# Antibody variants against a plasmid stabilization protein

The target is a plasmid stabilization protein from unclassified Candidatus Omnitrophota: MQYAYHQAFLRATKRLSRHHADVLLRVVARFQQAVETGVWPQGLGLTHLRGGYFEFRVDAHVRVIYRRTPGLIEYALYGSHDDVRRFLKTH

The starting antibody Fv, numbered sequentially along each chain: VH: QVQLQQSGPRLVRPSQTLSLTCAISGDSVTSTSAAWSWIRQSPSRGLEWLGRTLYRSKWYNEYAVSVKSRITVNPDTSRNQFTLQLNSVTPEDTALYYCARADIDYFFLAFDYWGQGTLVTVSS VL: QSALTQPASVSGSPGQSITISCTGTSSVVEYLDFVTWYQQHPDKAPKVLLYYAGTRASGVSSRFSGSKSGNTASLTISGLQAEDQADYHCSSLANQNTIVFGGGTKLTVL

Predicted complex (target, then binder):
């Protein structure tokens, strides 16, 4: 599996506090470990939204959106439900 | 105790629209922990997932490729229900139709609650 | 022509172990971690047994277990009992991000 980063994801995560960046890093590591090993933890909140776009939770208010195609996961957005809605409206 | 109660016609003529309703109790159609699907079963094709709606600040819909041109799944928040509309039916749409819930905090593909089923015959 | 293929039937005697296969085409092979298994008795809706290929749903006996290898997910029922006589279905996600079911397997307990 290859991992890529959409510009919108990079912009949304560029100025995270150390605390929020550490939380994000841990959740992404759990997600990638699940993808690589095939063992999926409870509480990740993995959901298919539409098309190739999936969501998983970082915390109660923030999700990561990614696009999955064969052999590739592209992290598309870090944000709230409303941020996700706006992103998917134009993509 | 989530319960799903189905209603709708049992006989539909070819070329007409099949409409079914799934009323929800014990949960909300706008729950961000749920996804709401329609699934049908026939002897020739077994179980077929048809489509789904879920709420995340807005409604997200996804449909099976085989029916995507003919299907709509609509939530109704005021009545706490969701509907299936399948246009231009043929005898191949004859099946037992289920509505189902997935708890997406566990897994969005694990349908943990099912309606009672509605056998729909498409015949002239 | 399901993207998931199951044997049409399997049989076993009480106390034996049986295995039901669910084999994915190229459209499903990337998503075999997401395989969900259902048990369906006559005139009833399906009931979840396993999800994520091997996690047991709440209240499901440890006699039911799941595994995957290559392009195949497997359901194993140990200590077979008369009440296990039912239809068994697998499901997963496909490449077009739709949900697909296998054709179903009728288990007969002899």
């Amino acid at each position: 599996m290859q991992y890529a980063y959409h510009q919108a994801f990079l912009r949304a995560t560029k100025r995270l506090s150390r605390h929020h960046a550490d939380v994000l890093l841990r959740v992404v590591a759990r997600f990638q470990q699940a993808v690589e090993t095939g063992v999926w933890p409870q509480g990740l909140g993995l959901t298919h939204l539409r098309g190739g776009y999936f969501e998983f939770r970082v915390d109660a208010h923030v999700r990561v959106i990614y696009r999955r195609t064969p052999g590739l996961i592209e992290y598309a957005l870090y944000g709230s439900h409303d941020d996700v809605r706006r992103f998917l409206k134009t993509h | 105790q989530v319960q799903l109660q189905q209603s709708g016609p049992r006989l539909v003529r070819p070329s007409q629209t099949l409409s079914l309703t799934c009323a929800i109790s014990g949960d909300s159609v706008t729950s961000t922990s749920a996804a709401w699907s329609w699934i049908r079963q026939s002897p020739s094709r077994g179980l077929e997932w048809l489509g789904r709606t879920l709420y995340r600040s807005k409604w997200y819909n996804e449909y099976a490729v085989s029916v995507k041109s003919r299907i709509t799944v609509n939530p109704d928040t005021s009545r706490n229900q969701f509907t299936l509309q399948l246009n231009s039916v043929t005898p191949e749409d004859t099946a037992l139709y289920y509505c189902a819930r997935a708890d997406i905090d566990y897994f969005f593909l694990a349908f943990d609650y099912w309606g009672q089923g509605t056998l729909v015959t498409v015949s002239s | 022509q399901s993207a998931l293929t199951q044997p049409a039937s399997v049989s076993g005697s009480p106390g034996q172990s049986i295995t039901i296969s669910c084999t994915g085409t190229s459209s499903v092979v990337e998503y075999l971690d997401f395989v969900t298994w259902y048990q369906q008795h006559p005139d009833k809706a399906p009931k979840v047994l396993l999800y994520y290929a091997g996690t047991r749903a709440s209240g499901v006996s440890s006699r039911f277990s799941g595994s995957k290898s290559g392009n195949t997910a497997s359901l194993t029922i140990s200590g077979l009992q008369a009440e296990d006589q039912a239809d068994y279905h697998c499901s997963s996600l496909a490449n077009q991000n739709t949900i697909v079911f296998g054709g179903g397997t009728k288990l007969t307990v002899l």

Nothing here is measured in a lab; every structure and every outcome is a computed prediction.

## 1. Heavy Tyr106 to Val

With heavy Tyr106 changed to Val, the candidate scores far above the starting design. The tyrosine, in CDR-H3, only grazes target Gln42, and the valine has no lasting contact at all. Nearby, however, heavy Ile104 now rests against target Gly45. The benefit is probably indirect, with a smaller side chain letting the loop settle onto the target. This candidate becomes the parent.

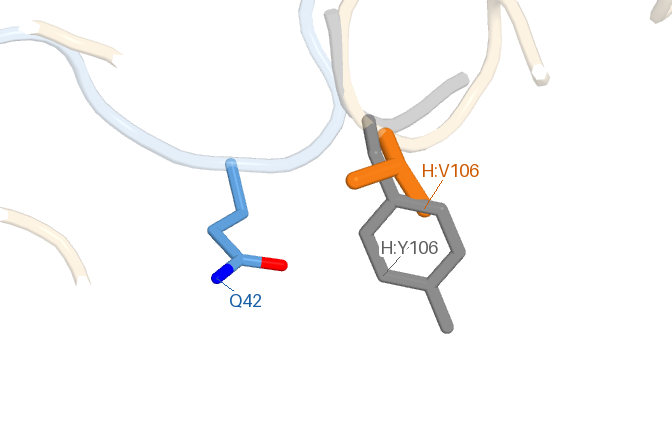
Heavy Tyr106 to Val near target Gln42, with the old side chain gray, the new one orange and target residues blue. These views use one predicted model apiece and draw its polar contacts as dashes; the text follows the consensus of the predictions, so the two can differ.

## 2. Light Asn97 to Arg

Light Asn97 to Arg comes out behind the parent in the prediction. This CDR-L3 asparagine lies against target His48, Gly51 and Phe54, hydrogen bonding to the Gly51 backbone and, through its own backbone, to His48. With arginine the antibody docks differently, and the new side chain forms a salt bridge with target Glu36 and touches Gly71. A long, charged residue may not fit the original niche. The edit is dropped.

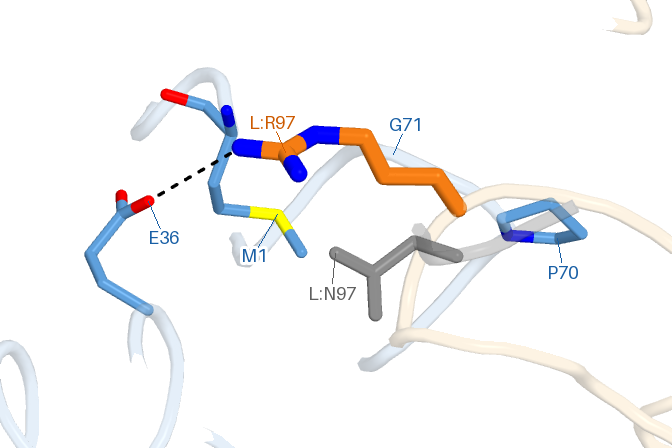
Light Asn97 to Arg near target Glu36, Pro70 and Gly71, with the parent overlaid on the new pose.

## 3. Heavy Tyr60 to Phe

Changing heavy Tyr60 to Phe in CDR-H2 is predicted to diminish binding. Either ring lies against target Leu49, Arg50 and Leu88, so the local contacts do not explain the hydroxyl's value. The losses are elsewhere: heavy Ile104 leaves target Gly45, and light Asn97 gives up target Phe54 and its backbone hydrogen bond to His48. The parent keeps tyrosine.

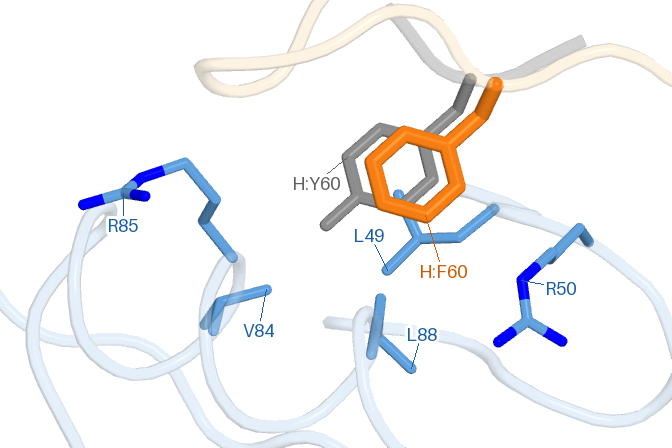
Heavy Tyr60 to Phe among target Leu49, Arg50, Val84, Arg85 and Leu88.

## 4. Heavy Ser33 to Leu

The candidate carrying heavy Ser33 to Leu scores below the parent. At this CDR-H1 position both residues merely brush target Arg57, so the added hydrophobic bulk buys no packing. Light Asn97 also loses its backbone hydrogen bond to target His48, though how that follows from the edit is unclear. Serine stays.

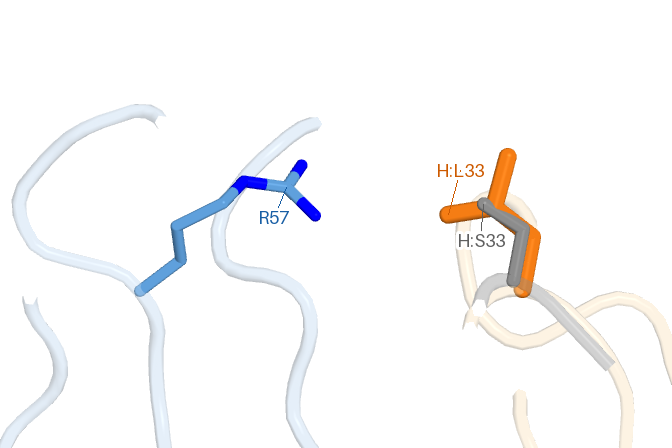
Heavy Ser33 to Leu beside target Arg57.

## 5. Heavy Leu54 to Thr

Heavy Leu54 to Thr is predicted to destabilize the complex greatly. The CDR-H2 leucine only skims the target strand at Thr47, His48 and Leu49, yet with threonine the antibody cannot be placed reliably. Such slight contacts do not account for the loss. Perhaps leucine supports the shape of its loop in a way that a shorter, polar, beta-branched residue cannot. The parent is unchanged.

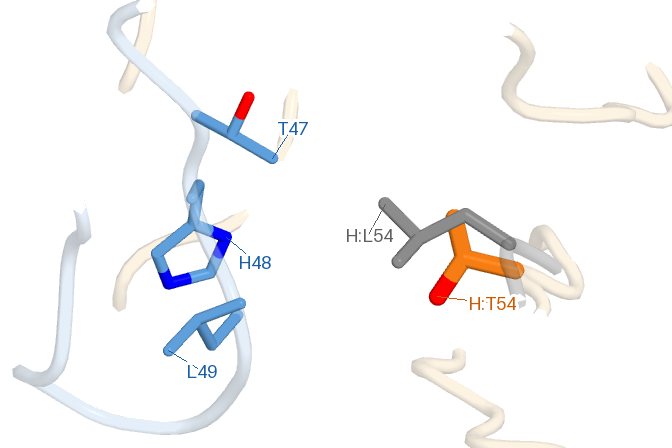
Heavy Leu54 to Thr alongside target Thr47, His48 and Leu49.

## 6. Light Glu30 to Gly

Light Glu30 to Gly, in CDR-L1, comes out far behind in the prediction and is discarded. In the parent, the glutamate hydrogen bonds through its backbone to target Arg68, leans on Pro70 and bonds to the Gly71 backbone. The glycine candidate has no dependable docking. Glycine could still make backbone bonds, so lost side-chain packing and a more flexible loop are the likelier causes.

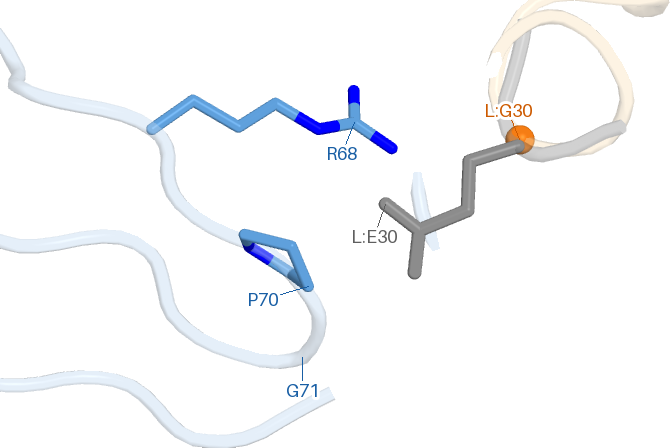
Light Glu30 to Gly, overlaid on the parent's pose, with target Arg68, Pro70 and Gly71.

## 7. Light Tyr31 to Asp

Next along CDR-L1, light Tyr31 to Asp scores far below the parent. The tyrosine lies against target Arg68, and although aspartate might seem a natural partner for arginine, no convincing complex emerges. This site appears to need the broad face of a ring, for which a short carboxylate is a poor substitute. Tyrosine is retained.

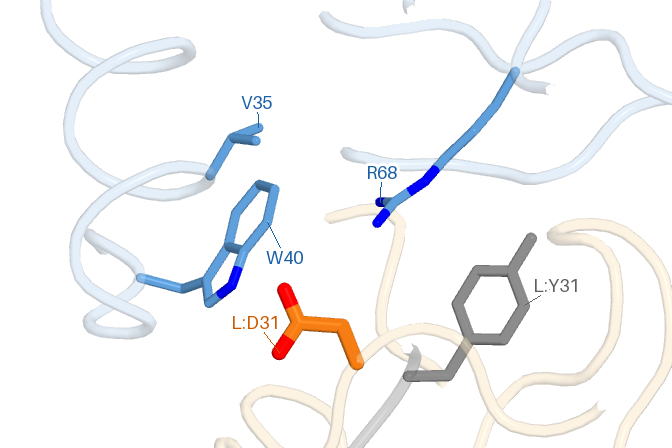
Light Tyr31 to Asp, placed in the parent's pose, with target Val35, Trp40 and Arg68.

## 8. Light Asp33 to Ser

The edit of light Asp33 to Ser is predicted to diminish binding sharply and is not kept. This CDR-L1 aspartate sits against Gly38 in a target loop, while serine leaves the antibody's placement uncertain. That modest contact hardly explains the result; the carboxylate may also help organize its surroundings.

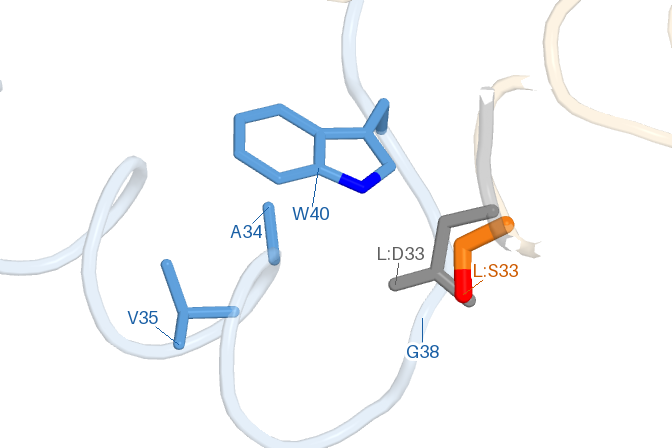
Light Asp33 to Ser, set onto the parent's pose, near target Ala34, Val35, Gly38 and Trp40.

## 9. Heavy Arg52 to Leu

Heavy Arg52 to Leu puts the candidate far behind the parent in the prediction. From CDR-H2, the arginine hydrogen bonds to the backbone of target His48 and Leu49. A leucine side chain has no donors to offer that strand, and it ends up against target Pro70 in a different binding arrangement. The arginine's bonds likely help set the antibody's orientation, and it stays in the parent.

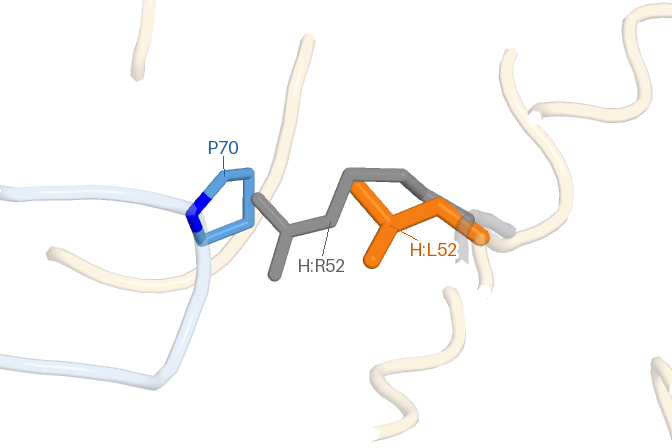
Heavy Arg52 to Leu near target Pro70, with the parent superposed on the new pose.

## 10. Light Phe34 to Met

Light Phe34 to Met is predicted to destabilize the complex severely. The CDR-L1 phenylalanine meets a hydrophobic patch formed by target loop residues Trp40 and Leu46, whereas methionine yields no trustworthy docking. Since methionine is also hydrophobic, the flat, rigid shape of the ring is presumably what matters. The edit is set aside.

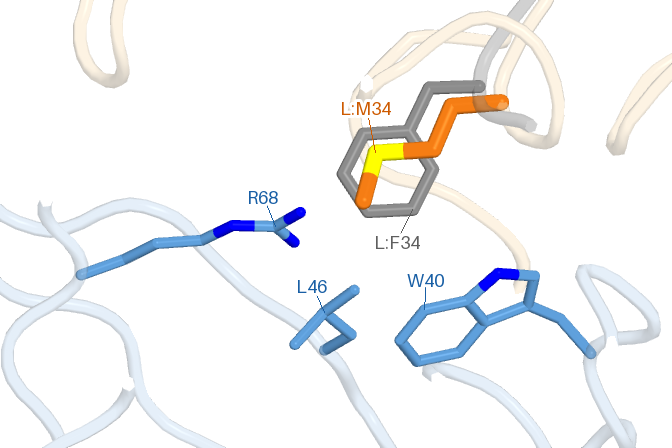
Light Phe34 to Met, overlaid on the parent's pose, with target Trp40, Leu46 and Arg68.

## 11. Light Tyr31 to Ala

Cutting light Tyr31 to Ala gives a candidate that scores far below the parent. The ring that covers target Arg68 is gone, and again the antibody finds no reliable position. With neutral alanine failing as aspartate does, the missing tyrosine is a better explanation than the added charge. The parent stands.

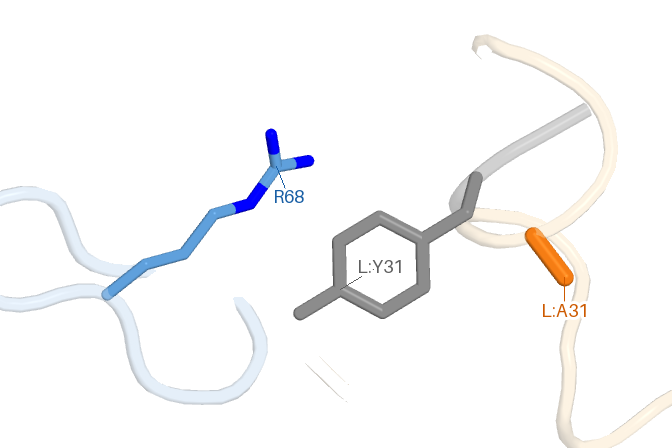
Light Tyr31 to Ala, placed in the parent's pose, beside target Arg68.

## 12. Heavy Ile104 to Leu

Heavy Ile104 to Leu is predicted to boost binding. In CDR-H3, isoleucine touches target Gly45 and Thr47, while leucine keeps only Thr47. Heavy Arg56 gains packing against target Glu55, and light Asn97 loses target Phe54 and its backbone bond to His48. These mixed changes give no clear reason for the gain, though moving the branch away from the backbone may ease the loop's fit. The candidate becomes the parent, carrying heavy Leu104 and Val106.

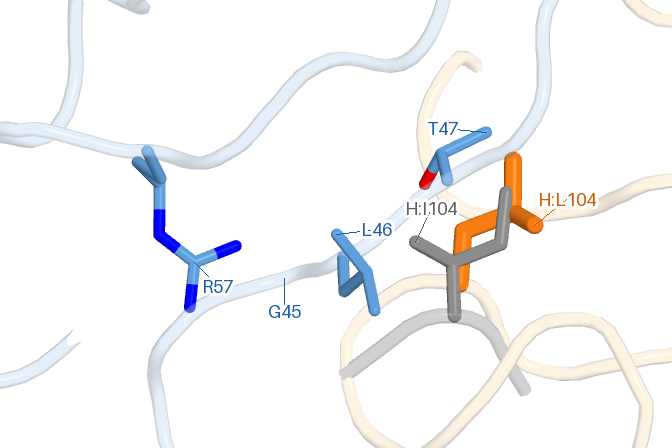
Heavy Ile104 to Leu with target Gly45, Leu46, Thr47 and Arg57.

## 13. Heavy Asn61 to Phe

Heavy Asn61 to Phe scores about level with the new parent. Both the amide and the ring make only glancing contact with target Arg50, suggesting that this CDR-H2 position is too peripheral for the difference to matter. The edit is not carried forward.

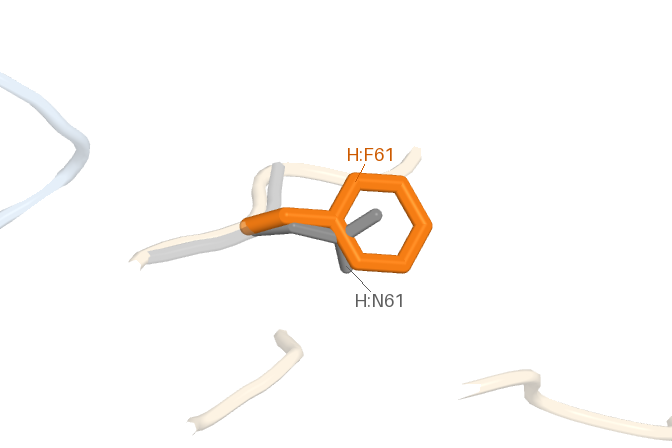
Heavy Asn61 to Phe, with no target residue near enough to be drawn.

## 14. Heavy Arg52 to Gln

With heavy Arg52 changed to Gln, the candidate comes out far behind in the prediction. In this parent, the arginine bonds to the target His48 side chain as well as the His48 and Leu49 backbone. Glutamine, like leucine, lands on target Pro70 in another docking arrangement. Polarity alone seems insufficient without arginine's reach and charged guanidinium group, so the parent remains as it is.

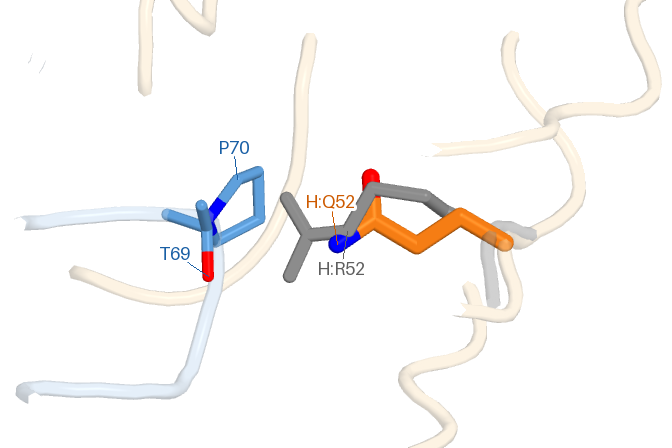
Heavy Arg52 to Gln near target Thr69 and Pro70, with the parent overlaid on the new pose.

## 15. Light Asp33 to Gly

Light Asp33 to Gly is predicted to diminish binding greatly. The parent's aspartate now touches target Gly38 and Trp40 and hydrogen bonds to the tryptophan. Glycine scarcely reaches either, and heavy Ser57 also loses its packing against target Asp82. Together with the serine result, this suggests that the target loop favors aspartate's size and hydrogen bond acceptors. Aspartate stays.

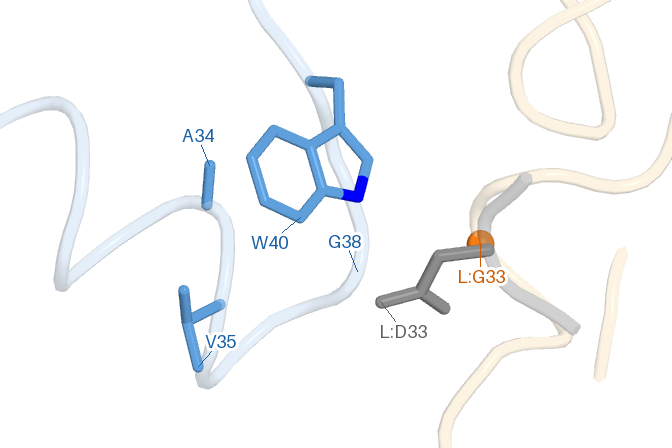
Light Asp33 to Gly near target Ala34, Val35, Gly38 and Trp40.

## 16. Heavy Phe108 to Val

Heavy Phe108 to Val scores far below the parent and is dropped. The CDR-H3 phenylalanine spreads across target Leu46, Thr47 and His48, where a loop runs into the strand held by heavy Arg52. With valine, the prediction settles on no credible complex. Its short, branched side chain probably cannot cover that surface.

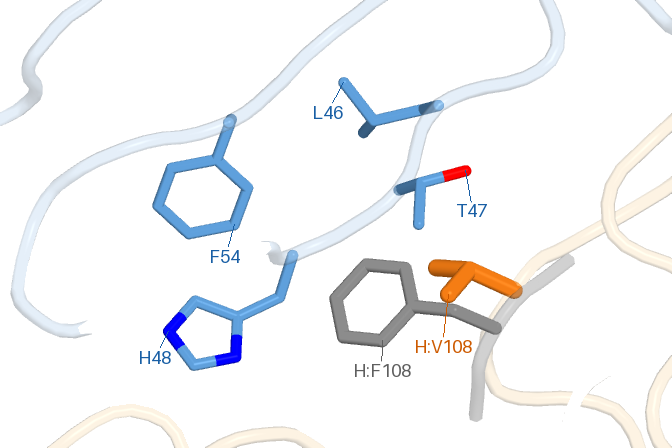
Heavy Phe108 to Val with target Leu46, Thr47, His48 and Phe54.

## 17. Heavy Arg56 to Asn

In CDR-H2, heavy Arg56 to Asn is predicted to destabilize the complex strongly. The arginine lies against target Glu55 and His81 and forms a salt bridge with Glu55, despite the nearby positive charge of target Arg63. Asparagine hydrogen bonds to both partners but cannot pair charges.

Its neighbors change too. Heavy Ser57 trades target Asp82 for a bond to the His81 backbone, heavy Lys58 comes close to the similarly charged target Arg50, and, farther off, light Asn97 leaves target His48. Neutral hydrogen bonds apparently do not replace the salt bridge, and the edit is not kept.

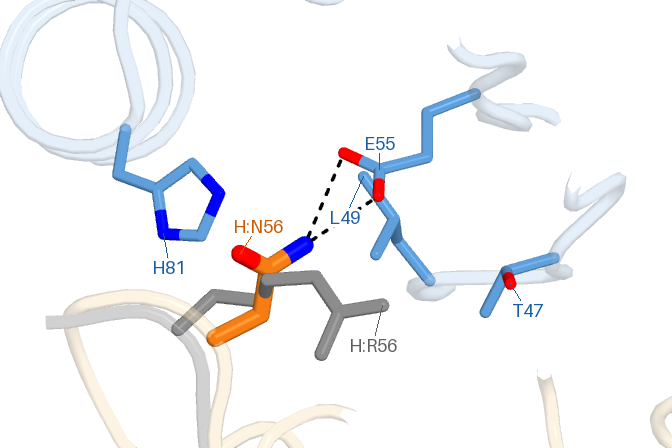
Heavy Arg56 to Asn among target Thr47, Leu49, Glu55 and His81.

## 18. Heavy Arg56 to Thr

Heavy Arg56 to Thr comes out behind the parent in the prediction. The antibody shifts, and threonine hydrogen bonds to target Glu74 in place of the arginine's contacts with Glu55 and His81. Heavy Ser57 loses target Asp82, and heavy Glu62 no longer rests on target His48. The setback is smaller than with asparagine, but both point to a preference for a long, positive side chain. The parent keeps arginine.

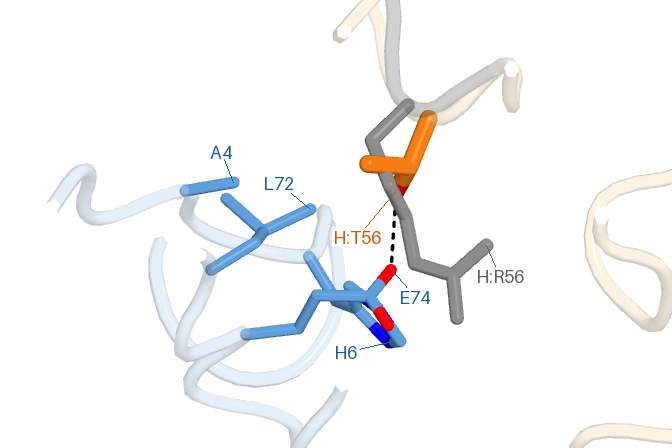
Heavy Arg56 to Thr near target Ala4, His6, Leu72 and Glu74, with the parent superposed on the new pose.

## The best design

The best of the series is candidate 12, combining heavy Tyr106 to Val with heavy Ile104 to Leu. It scores far above the starting design, and its interface is predicted with moderate confidence.

Its sequence: VH: QVQLQQSGPRLVRPSQTLSLTCAISGDSVTSTSAAWSWIRQSPSRGLEWLGRTLYRSKWYNEYAVSVKSRITVNPDTSRNQFTLQLNSVTPEDTALYYCARADLDVFFLAFDYWGQGTLVTVSS VL: QSALTQPASVSGSPGQSITISCTGTSSVVEYLDFVTWYQQHPDKAPKVLLYYAGTRASGVSSRFSGSKSGNTASLTISGLQAEDQADYHCSSLANQNTIVFGGGTKLTVL

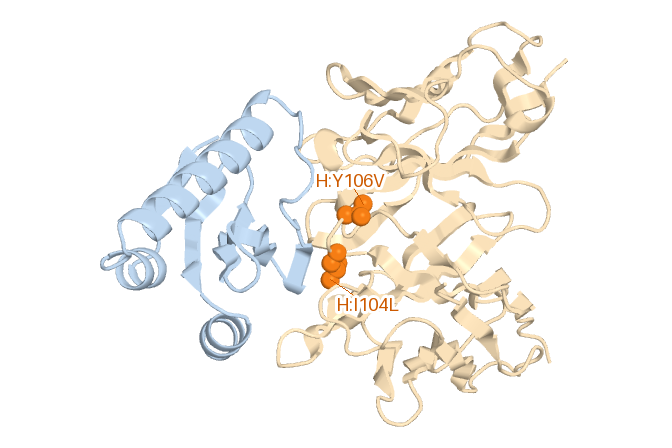
The final complex, with the target pale blue, the antibody pale orange and side chains that differ from the start as orange spheres.

## What this target wants from a binder

The predictions favor a binder built around target residues Leu46 to Arg50. That stretch takes an arginine at heavy 52 for backbone hydrogen bonds, a broad aromatic ring at heavy 108 and tyrosine in preference to phenylalanine at heavy 60. Target Glu55 favors the long, positive arginine at heavy 56, and the site around target Gly51 suits a compact asparagine at light 97.

In CDR-L1, the predictions favor rings at light 31, against target Arg68, and light 34, against target Trp40 and Leu46. They also favor glutamate at light 30, beside target Pro70, and aspartate at light 33, beside target Gly38 and Trp40.

Fit seems to matter even where contact is sparse, with valine preferred at heavy 106 and leucine at heavy 104 and 54. Heavy Asp105 forms a modelled salt bridge with target Arg57, but no edit tests its importance.

The predictions argue against shortening the heavy-chain arginines at 52 and 56, replacing the well-packed rings with nonaromatic residues, trimming the CDR-L1 acids or putting arginine at light 97. Extra hydrophobic bulk at the rim, at heavy 33 or 61, brings no predicted gain in binding.